Student: What is the target, and where does the binder sit on it?

Tutor: It is 2-hydroxy-3-oxopropionate reductase from Actinomycetes, possibly just one domain. The site is mostly helical, with some loops, and mixes hydrophobic and polar side chains. Every structure and outcome here, and so every statement about binding, comes from computation rather than measurement.

Student: The target sequence is: MAEVRPFVAPMCRETFLCGQVPGALLMKLAVNLFLITTVTGLSESFHFAERQGLDTKLFLDVLDAGPMASGVSRMKAPKLLARDFGVQAAALDVLMNNRLVADAARSSGVASPLLDVCHSLFTDTVALGHGGEDMIAVLRAIEACTEALGAAG

The starting design, a 92-residue minibinder, is: SSRRVRRRQDRVLAKLPPRQRRRLRYMLRNVRNAMEDDPDDEVDEVVDEVLDIIEDNDDFEEIVEKAFDKIEEKLSDEQMEKFEFYMMFAPP

Trial 1 makes the substitutions N30Q in the binder's second helix and Y86W in its fifth. What do the old residues touch?

Tutor: That is unknown, because the starting design cannot be placed reliably on the target. The pair is computed to be highly favorable, and this design becomes the incumbent, the best so far and the base for further substitutions. Binder Gln30 hydrogen-bonds to the backbone of target Gln88, while Trp86 lies against target Leu35, Met75, Lys76 and Ala89. A broad ring on a largely hydrophobic patch may anchor the binder, but neither substitution can take sole credit.

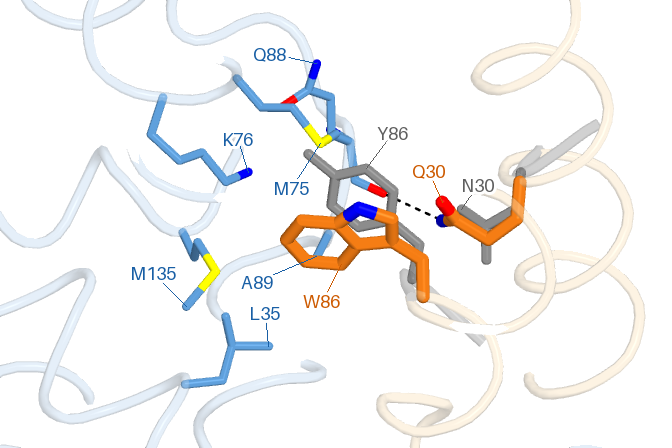
Y86W and N30Q near target Leu35, Met75, Lys76, Gln88 and Ala89, with old side chains gray, new ones orange and target residues blue. Dashes in these pictures mark polar contacts in a single prediction; a bond that most other predictions lack is treated as absent in the text.

Student: Trial 2 combines D69Y, in the fourth helix, with W86L. What happens?

Tutor: Binder Asp69 has no stable contact, and Trp86 covers the patch just described. The result is inferior by the score, so the incumbent stays. Tyr69 finds no partner, and Leu86 touches only target Met75 and Gln88. Leucine is probably too small to span the patch, though Tyr69 could contribute to the loss.

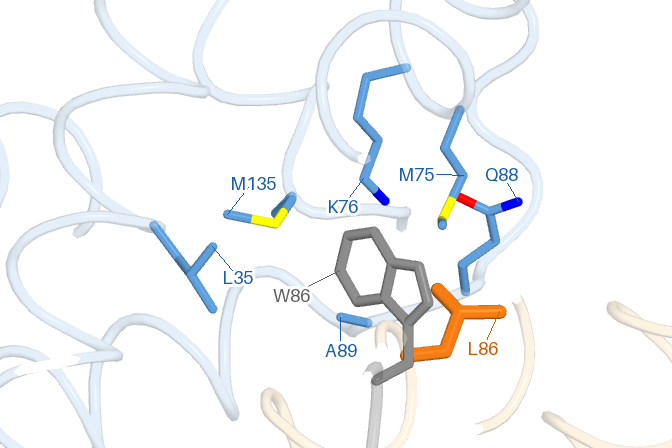
W86L beside target Leu35, Met75, Lys76, Gln88 and Ala89.

Student: What about E84W in trial 3?

Tutor: Binder Glu84, in the fifth helix, makes no lasting contact. Replacing it is predicted to be harmful, and the substitution is dropped. Trp84 does reach target Ala9, Cys12 and Arg13, so the contacts do not explain the decline. Touching more of the target need not improve a design.

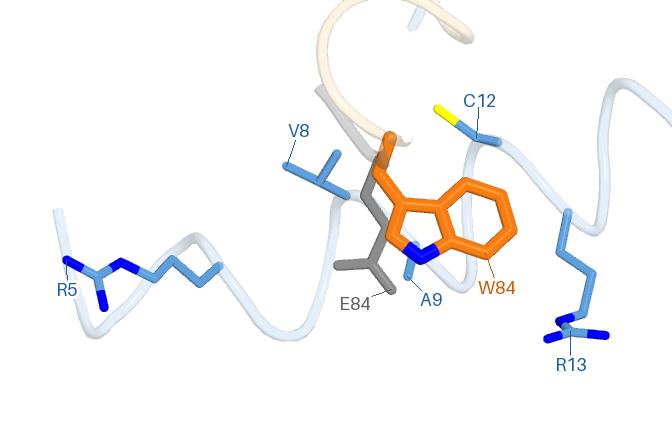
E84W near target Arg5, Val8, Ala9, Cys12 and Arg13.

Student: Trial 4 is I71L, in the fourth helix.

Tutor: Binder Ile71 has no steady partner on the target. The swap is predicted to be harmless but brings no clear gain, so it is not kept. Leu71 also stays off the interface, where exchanging similar hydrophobic side chains presumably matters little.

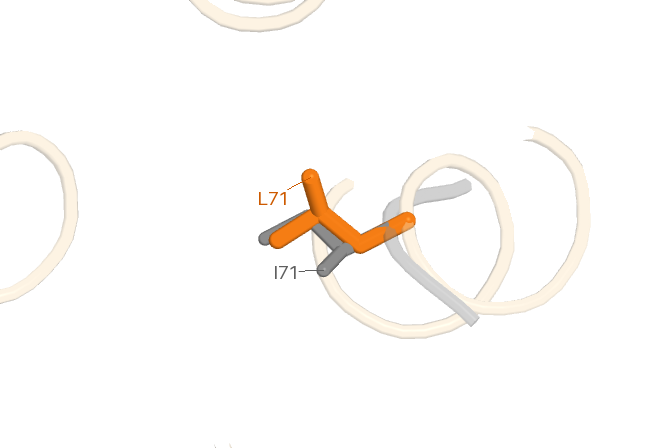
I71L, with no target residue close enough to be drawn.

Student: And N33A, in trial 5?

Tutor: Binder Asn33, in the second helix, rests against target Gln88 and hydrogen-bonds to its backbone. The substitution is computed to be favorable and joins the incumbent. Ala33 only grazes that glutamine, but binder Gln30 gains another hydrogen bond to it, and Trp86 now contacts it too. The smaller side chain may let these residues settle, and alanine also suits a helix better than asparagine.

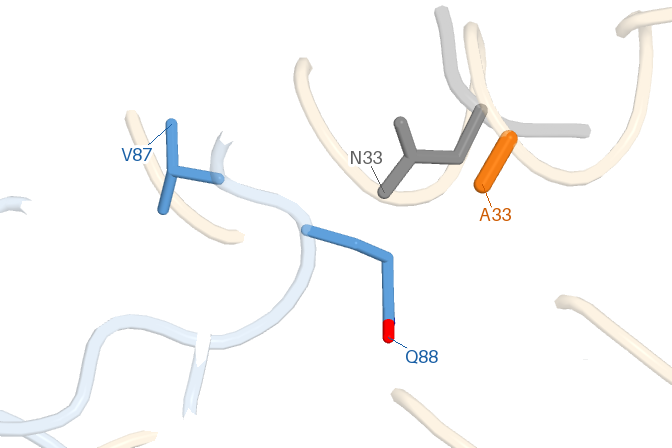
N33A next to target Val87 and Gln88.

Student: Trial 6 pairs K82E in the fifth helix with A90I in the loop that follows. How does it fare?

Tutor: Binder Lys82 leans on target Met75. Binder Ala90 touches target Phe16, and its backbone hydrogen-bonds to target Lys28 and Asn97. Together the substitutions are predicted to be harmful, and both are discarded. Glu82 still meets Met75, but Ile90 loses the Asn97 bond, and binder Met88 loses its backbone bond to target Asn32. Isoleucine branches next to the backbone and may distort this stretch, although the charge reversal could also matter.

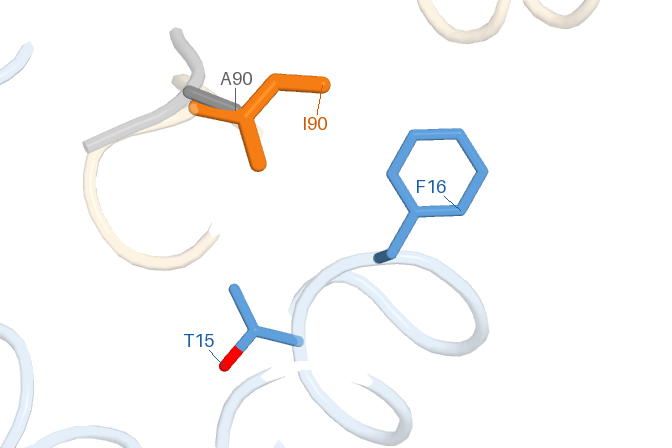
A90I beside target Thr15 and Phe16.

Student: Trial 7 makes Y26F in the second helix and P92L at the binder's tip.

Tutor: Binder Tyr26 sits against target Ala89, and binder Pro92 against target Met96. By the score this design is far inferior, and the incumbent stands. Phe26 keeps its contact, while Leu92 moves to target Leu25, Lys28 and Leu100, with a backbone bond to Asn97. Meanwhile binder Trp86 loses target Ala89 and Met135, and binder Phe89 loses target Ile36. Those anchors may be displaced, though this pair cannot show by which substitution.

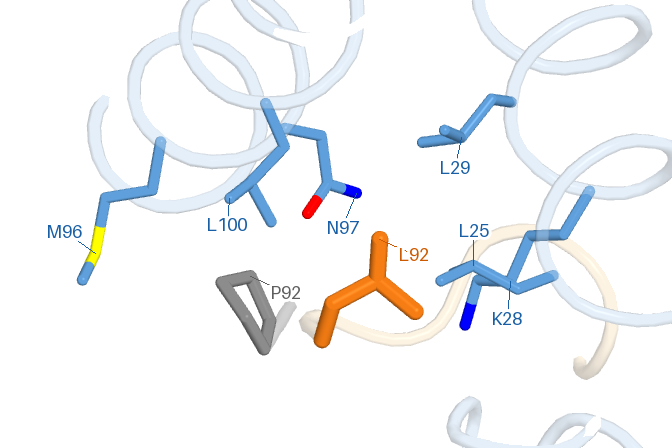
P92L among target Leu25, Lys28, Met96, Asn97 and Leu100.

Student: What does P92L do alone, in trial 8?

Tutor: It again removes the proline resting on target Met96. It is computed to be strongly unfavorable and is rejected, so it suffices for a large loss. Leu92 contacts target Lys28 and Leu100, while binder Met88 loses target Met11 and its backbone bond to Asn32. Proline's rigid ring probably helps hold the tail in register.

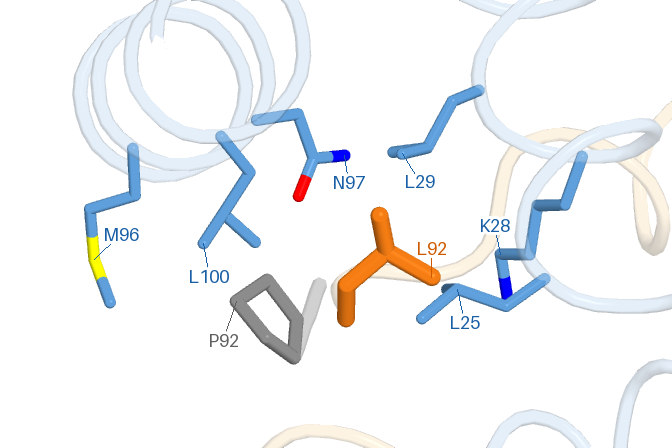
P92L on its own, near target Leu25, Lys28, Met96 and Leu100.

Student: Trial 9 puts Y26F together with A90I.

Tutor: Binder Tyr26 starts on target Ala89, and Ala90 on target Phe16, with its backbone bonds to Lys28 and Asn97. The combination is computed to be unfavorable and is not carried forward. Phe26 merely brushes target Asp93, and Ile90 again lacks the Asn97 bond. That repetition casts suspicion on isoleucine, without isolating it.

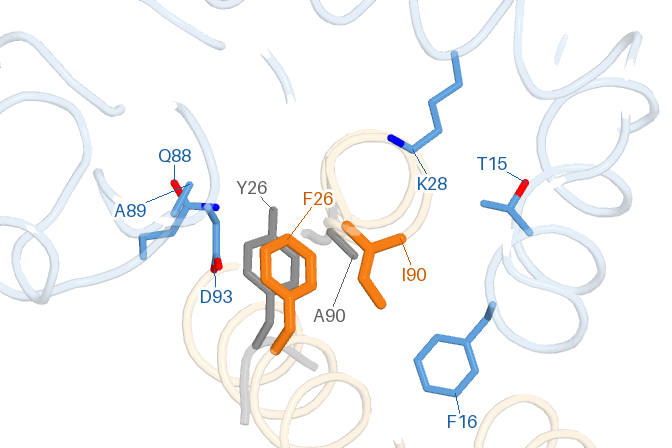
A90I and Y26F near target Phe16, Lys28, Ala89 and Asp93.

Student: What comes of M27P and E65A in trial 10?

Tutor: Binder Met27, in the second helix, contacts target Phe16, and Glu65, in the fourth, forms a salt bridge with target Arg13. The prediction is that this pair is severely harmful, so the incumbent remains. No reliable binding arrangement emerges. Proline lacks the backbone NH a helix needs, and alanine cannot form a salt bridge, so either could be responsible.

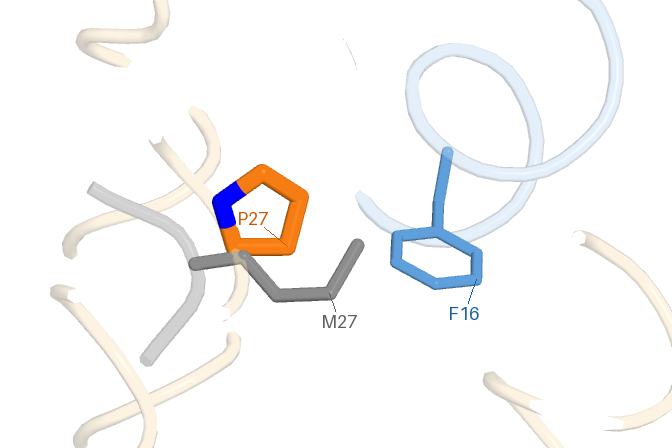
M27P beside target Phe16.

Student: Trial 11 combines I71L and P92L.

Tutor: Binder Ile71 is off the interface, and Pro92 lies on target Met96. This design is far inferior by the score and is set aside. Leu71 still has no steady contact, and Leu92 meets target Leu25, Lys28 and Leu100. Since I71L alone changes little, losing the proline is the likely cause.

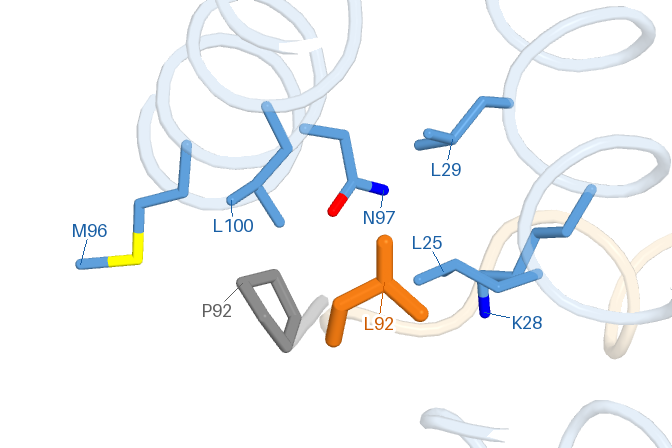
P92L close to target Leu25, Lys28, Met96 and Leu100.

Student: How about V64W in the fourth helix with A90W, in trial 12?

Tutor: Binder Val64 touches target Phe16 and Leu17, while Ala90 has its Phe16 contact and backbone bonds. The pair is predicted to be helpful, and both enter the incumbent. Trp64 lies on target Val8 and Met11. Trp90 reaches target Val8, Pro10, Met11, Phe16, Leu25 and Lys28, keeping the bonds to Lys28 and Asn97. Unlike isoleucine, tryptophan branches farther from the backbone, so it may fill this hydrophobic space without disturbing the loop. The two substitutions' shares cannot be separated.

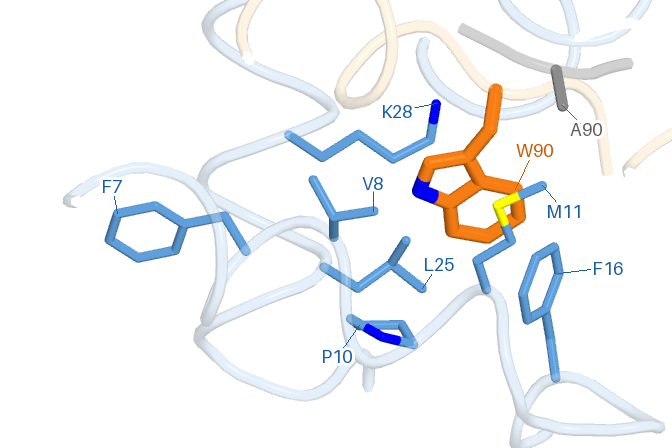
A90W among target Phe7, Val8, Pro10, Met11, Phe16, Leu25 and Lys28.

Student: Trial 13 makes M87L and F89L, both in the fifth helix.

Tutor: Binder Met87 hardly reaches target Val8. Binder Phe89 nestles among target Asn32, Leu35, Ile36, Ala89, Val94, Asn97 and Met135, with a backbone bond to Asn97. The pair is computed to be very unfavorable and is dropped. The binder no longer has a dependable placement. Given how much Phe89 touches, leucine underfilling its pocket is the likelier explanation.

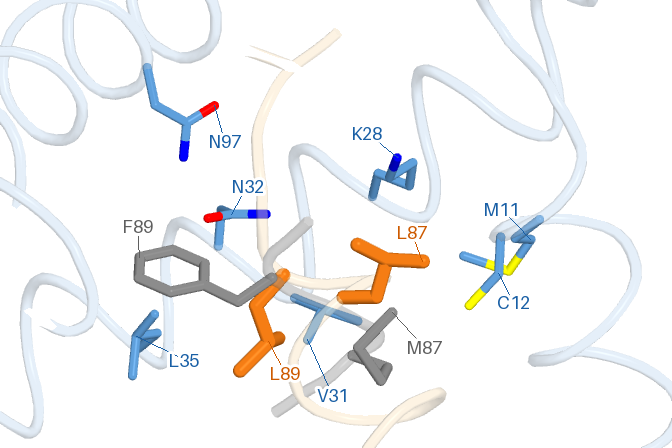
F89L and M87L near target Met11, Cys12, Val31, Asn32, Leu35 and Asn97.

Student: What about W86Y and W90F in trial 14?

Tutor: Binder Trp86 now covers target Leu35, Val72, Met75, Lys76, Gln88 and Met135, and Trp90 occupies the space by target Met11 and Phe16. The variant is predicted to be very harmful, and both tryptophans stay. Its position on the target becomes uncertain. Smaller rings may cover too little, and tyrosine at 86 is also what the poorly placed starting design has, but neither substitution is isolated.

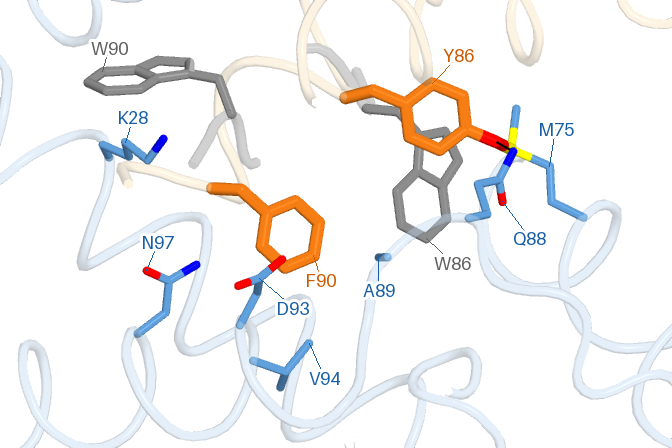
W90F and W86Y near target Lys28, Met75, Gln88, Ala89 and Asn97.

Student: Trial 15 pairs R22K, in the second helix, with F89Y.

Tutor: Binder Arg22 lies against target Met96, and Phe89 fills its pocket. The outcome is much inferior by the score, leaving the incumbent in place. Lys22 forms a salt bridge with target Asp93, but Tyr89 gives up the pocket contacts for target Val31 and a backbone bond to Asn32. The pocket may have no room or partner for a hydroxyl, though R22K could share the blame.

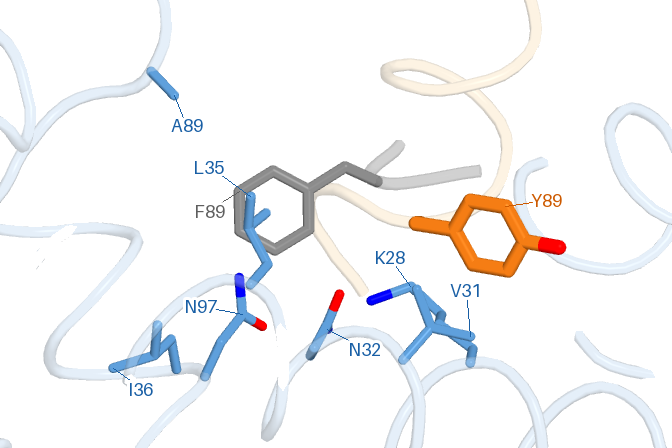
F89Y among target Val31, Asn32, Leu35, Ile36, Ala89 and Asn97.

Student: And F60L, in trial 16?

Tutor: Binder Phe60, in the fourth helix, touches target Cys12. This single substitution is computed to be strongly unfavorable and is not kept. Leu60 shifts to target Phe16 and Leu17, while binder Trp90 loses Phe16 and binder Met88 loses its backbone bond to target Asn32. The phenyl ring may help position the tail as well as making its own contact.

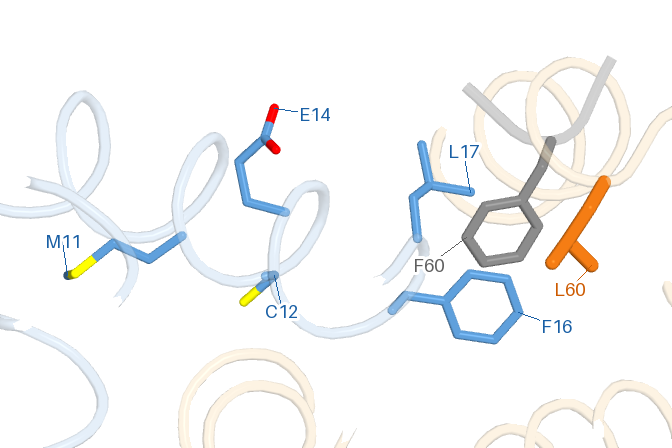
F60L near target Met11, Cys12, Phe16 and Leu17.

Student: Trial 17 makes F89L with P91V.

Tutor: Binder Phe89 holds the pocket around target Leu35 and Ile36, and Pro91, in the tail, rests on target Asp93. These substitutions are predicted to be highly harmful and are rejected. No trustworthy arrangement appears, as in the other design with Leu89. That points to the missing ring, although valine may also loosen the tail.

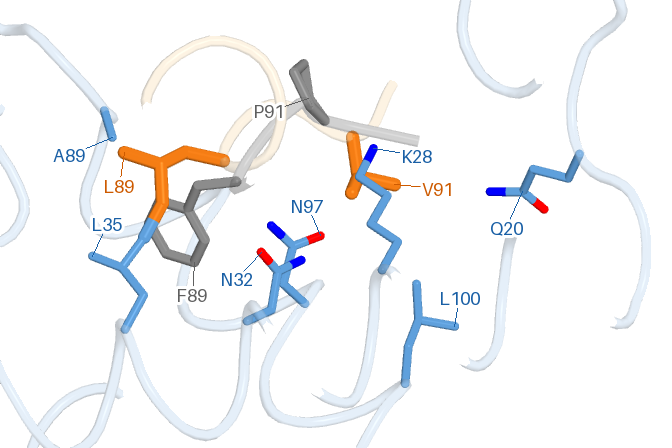
F89L and P91V near target Lys28, Asn32, Leu35, Ala89, Asn97 and Leu100.

Student: Which design is best overall?

Tutor: The one from trial 12, carrying N30Q, N33A, V64W, Y86W and A90W. It is far superior to the start by the score, and its interface is predicted with confidence. Its sequence is: SSRRVRRRQDRVLAKLPPRQRRRLRYMLRQVRAAMEDDPDDEVDEVVDEVLDIIEDNDDFEEIWEKAFDKIEEKLSDEQMEKFEFWMMFWPP

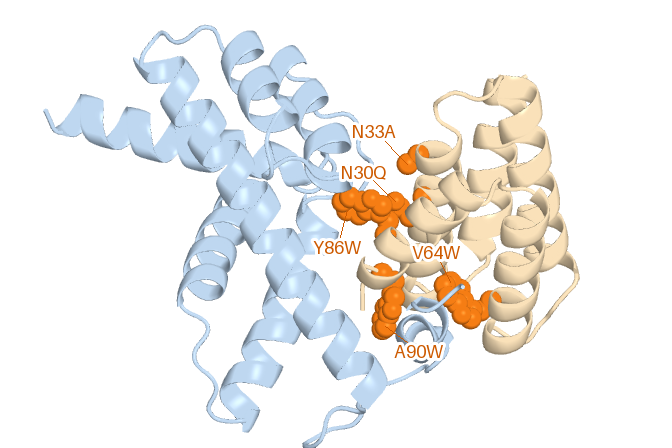
The final complex, with the target pale blue, the binder pale orange and side chains that differ from the start as orange spheres.

Student: So what does this target want from a binder?

Tutor: The predictions favor an interface carried by the binder's fifth helix and tail. They favor tryptophan at 86 over target Leu35 and Met75, phenylalanine at 89 by target Ile36 and Val94, and tryptophan at 90 by target Met11 and Phe16. Proline at 92 seems to steady the tail, where the backbone of binder residues 88 to 90 bonds to target Lys28, Asn32 and Asn97.

Around that core, they favor aromatic Phe60 and Trp64 facing target Val8, Met11 and Cys12, and a hydrogen-bonding Gln30 with a small Ala33 beside target Gln88. Binder Glu65 and Glu72 add modelled salt bridges to target Arg5.

The clearest predicted losses from single substitutions come from leucine at 60 or 92, followed by tryptophan at 84. Paired substitutions also argue, less directly, against smaller residues at 86, leucine or tyrosine at 89, isoleucine at 90 and proline within the second helix.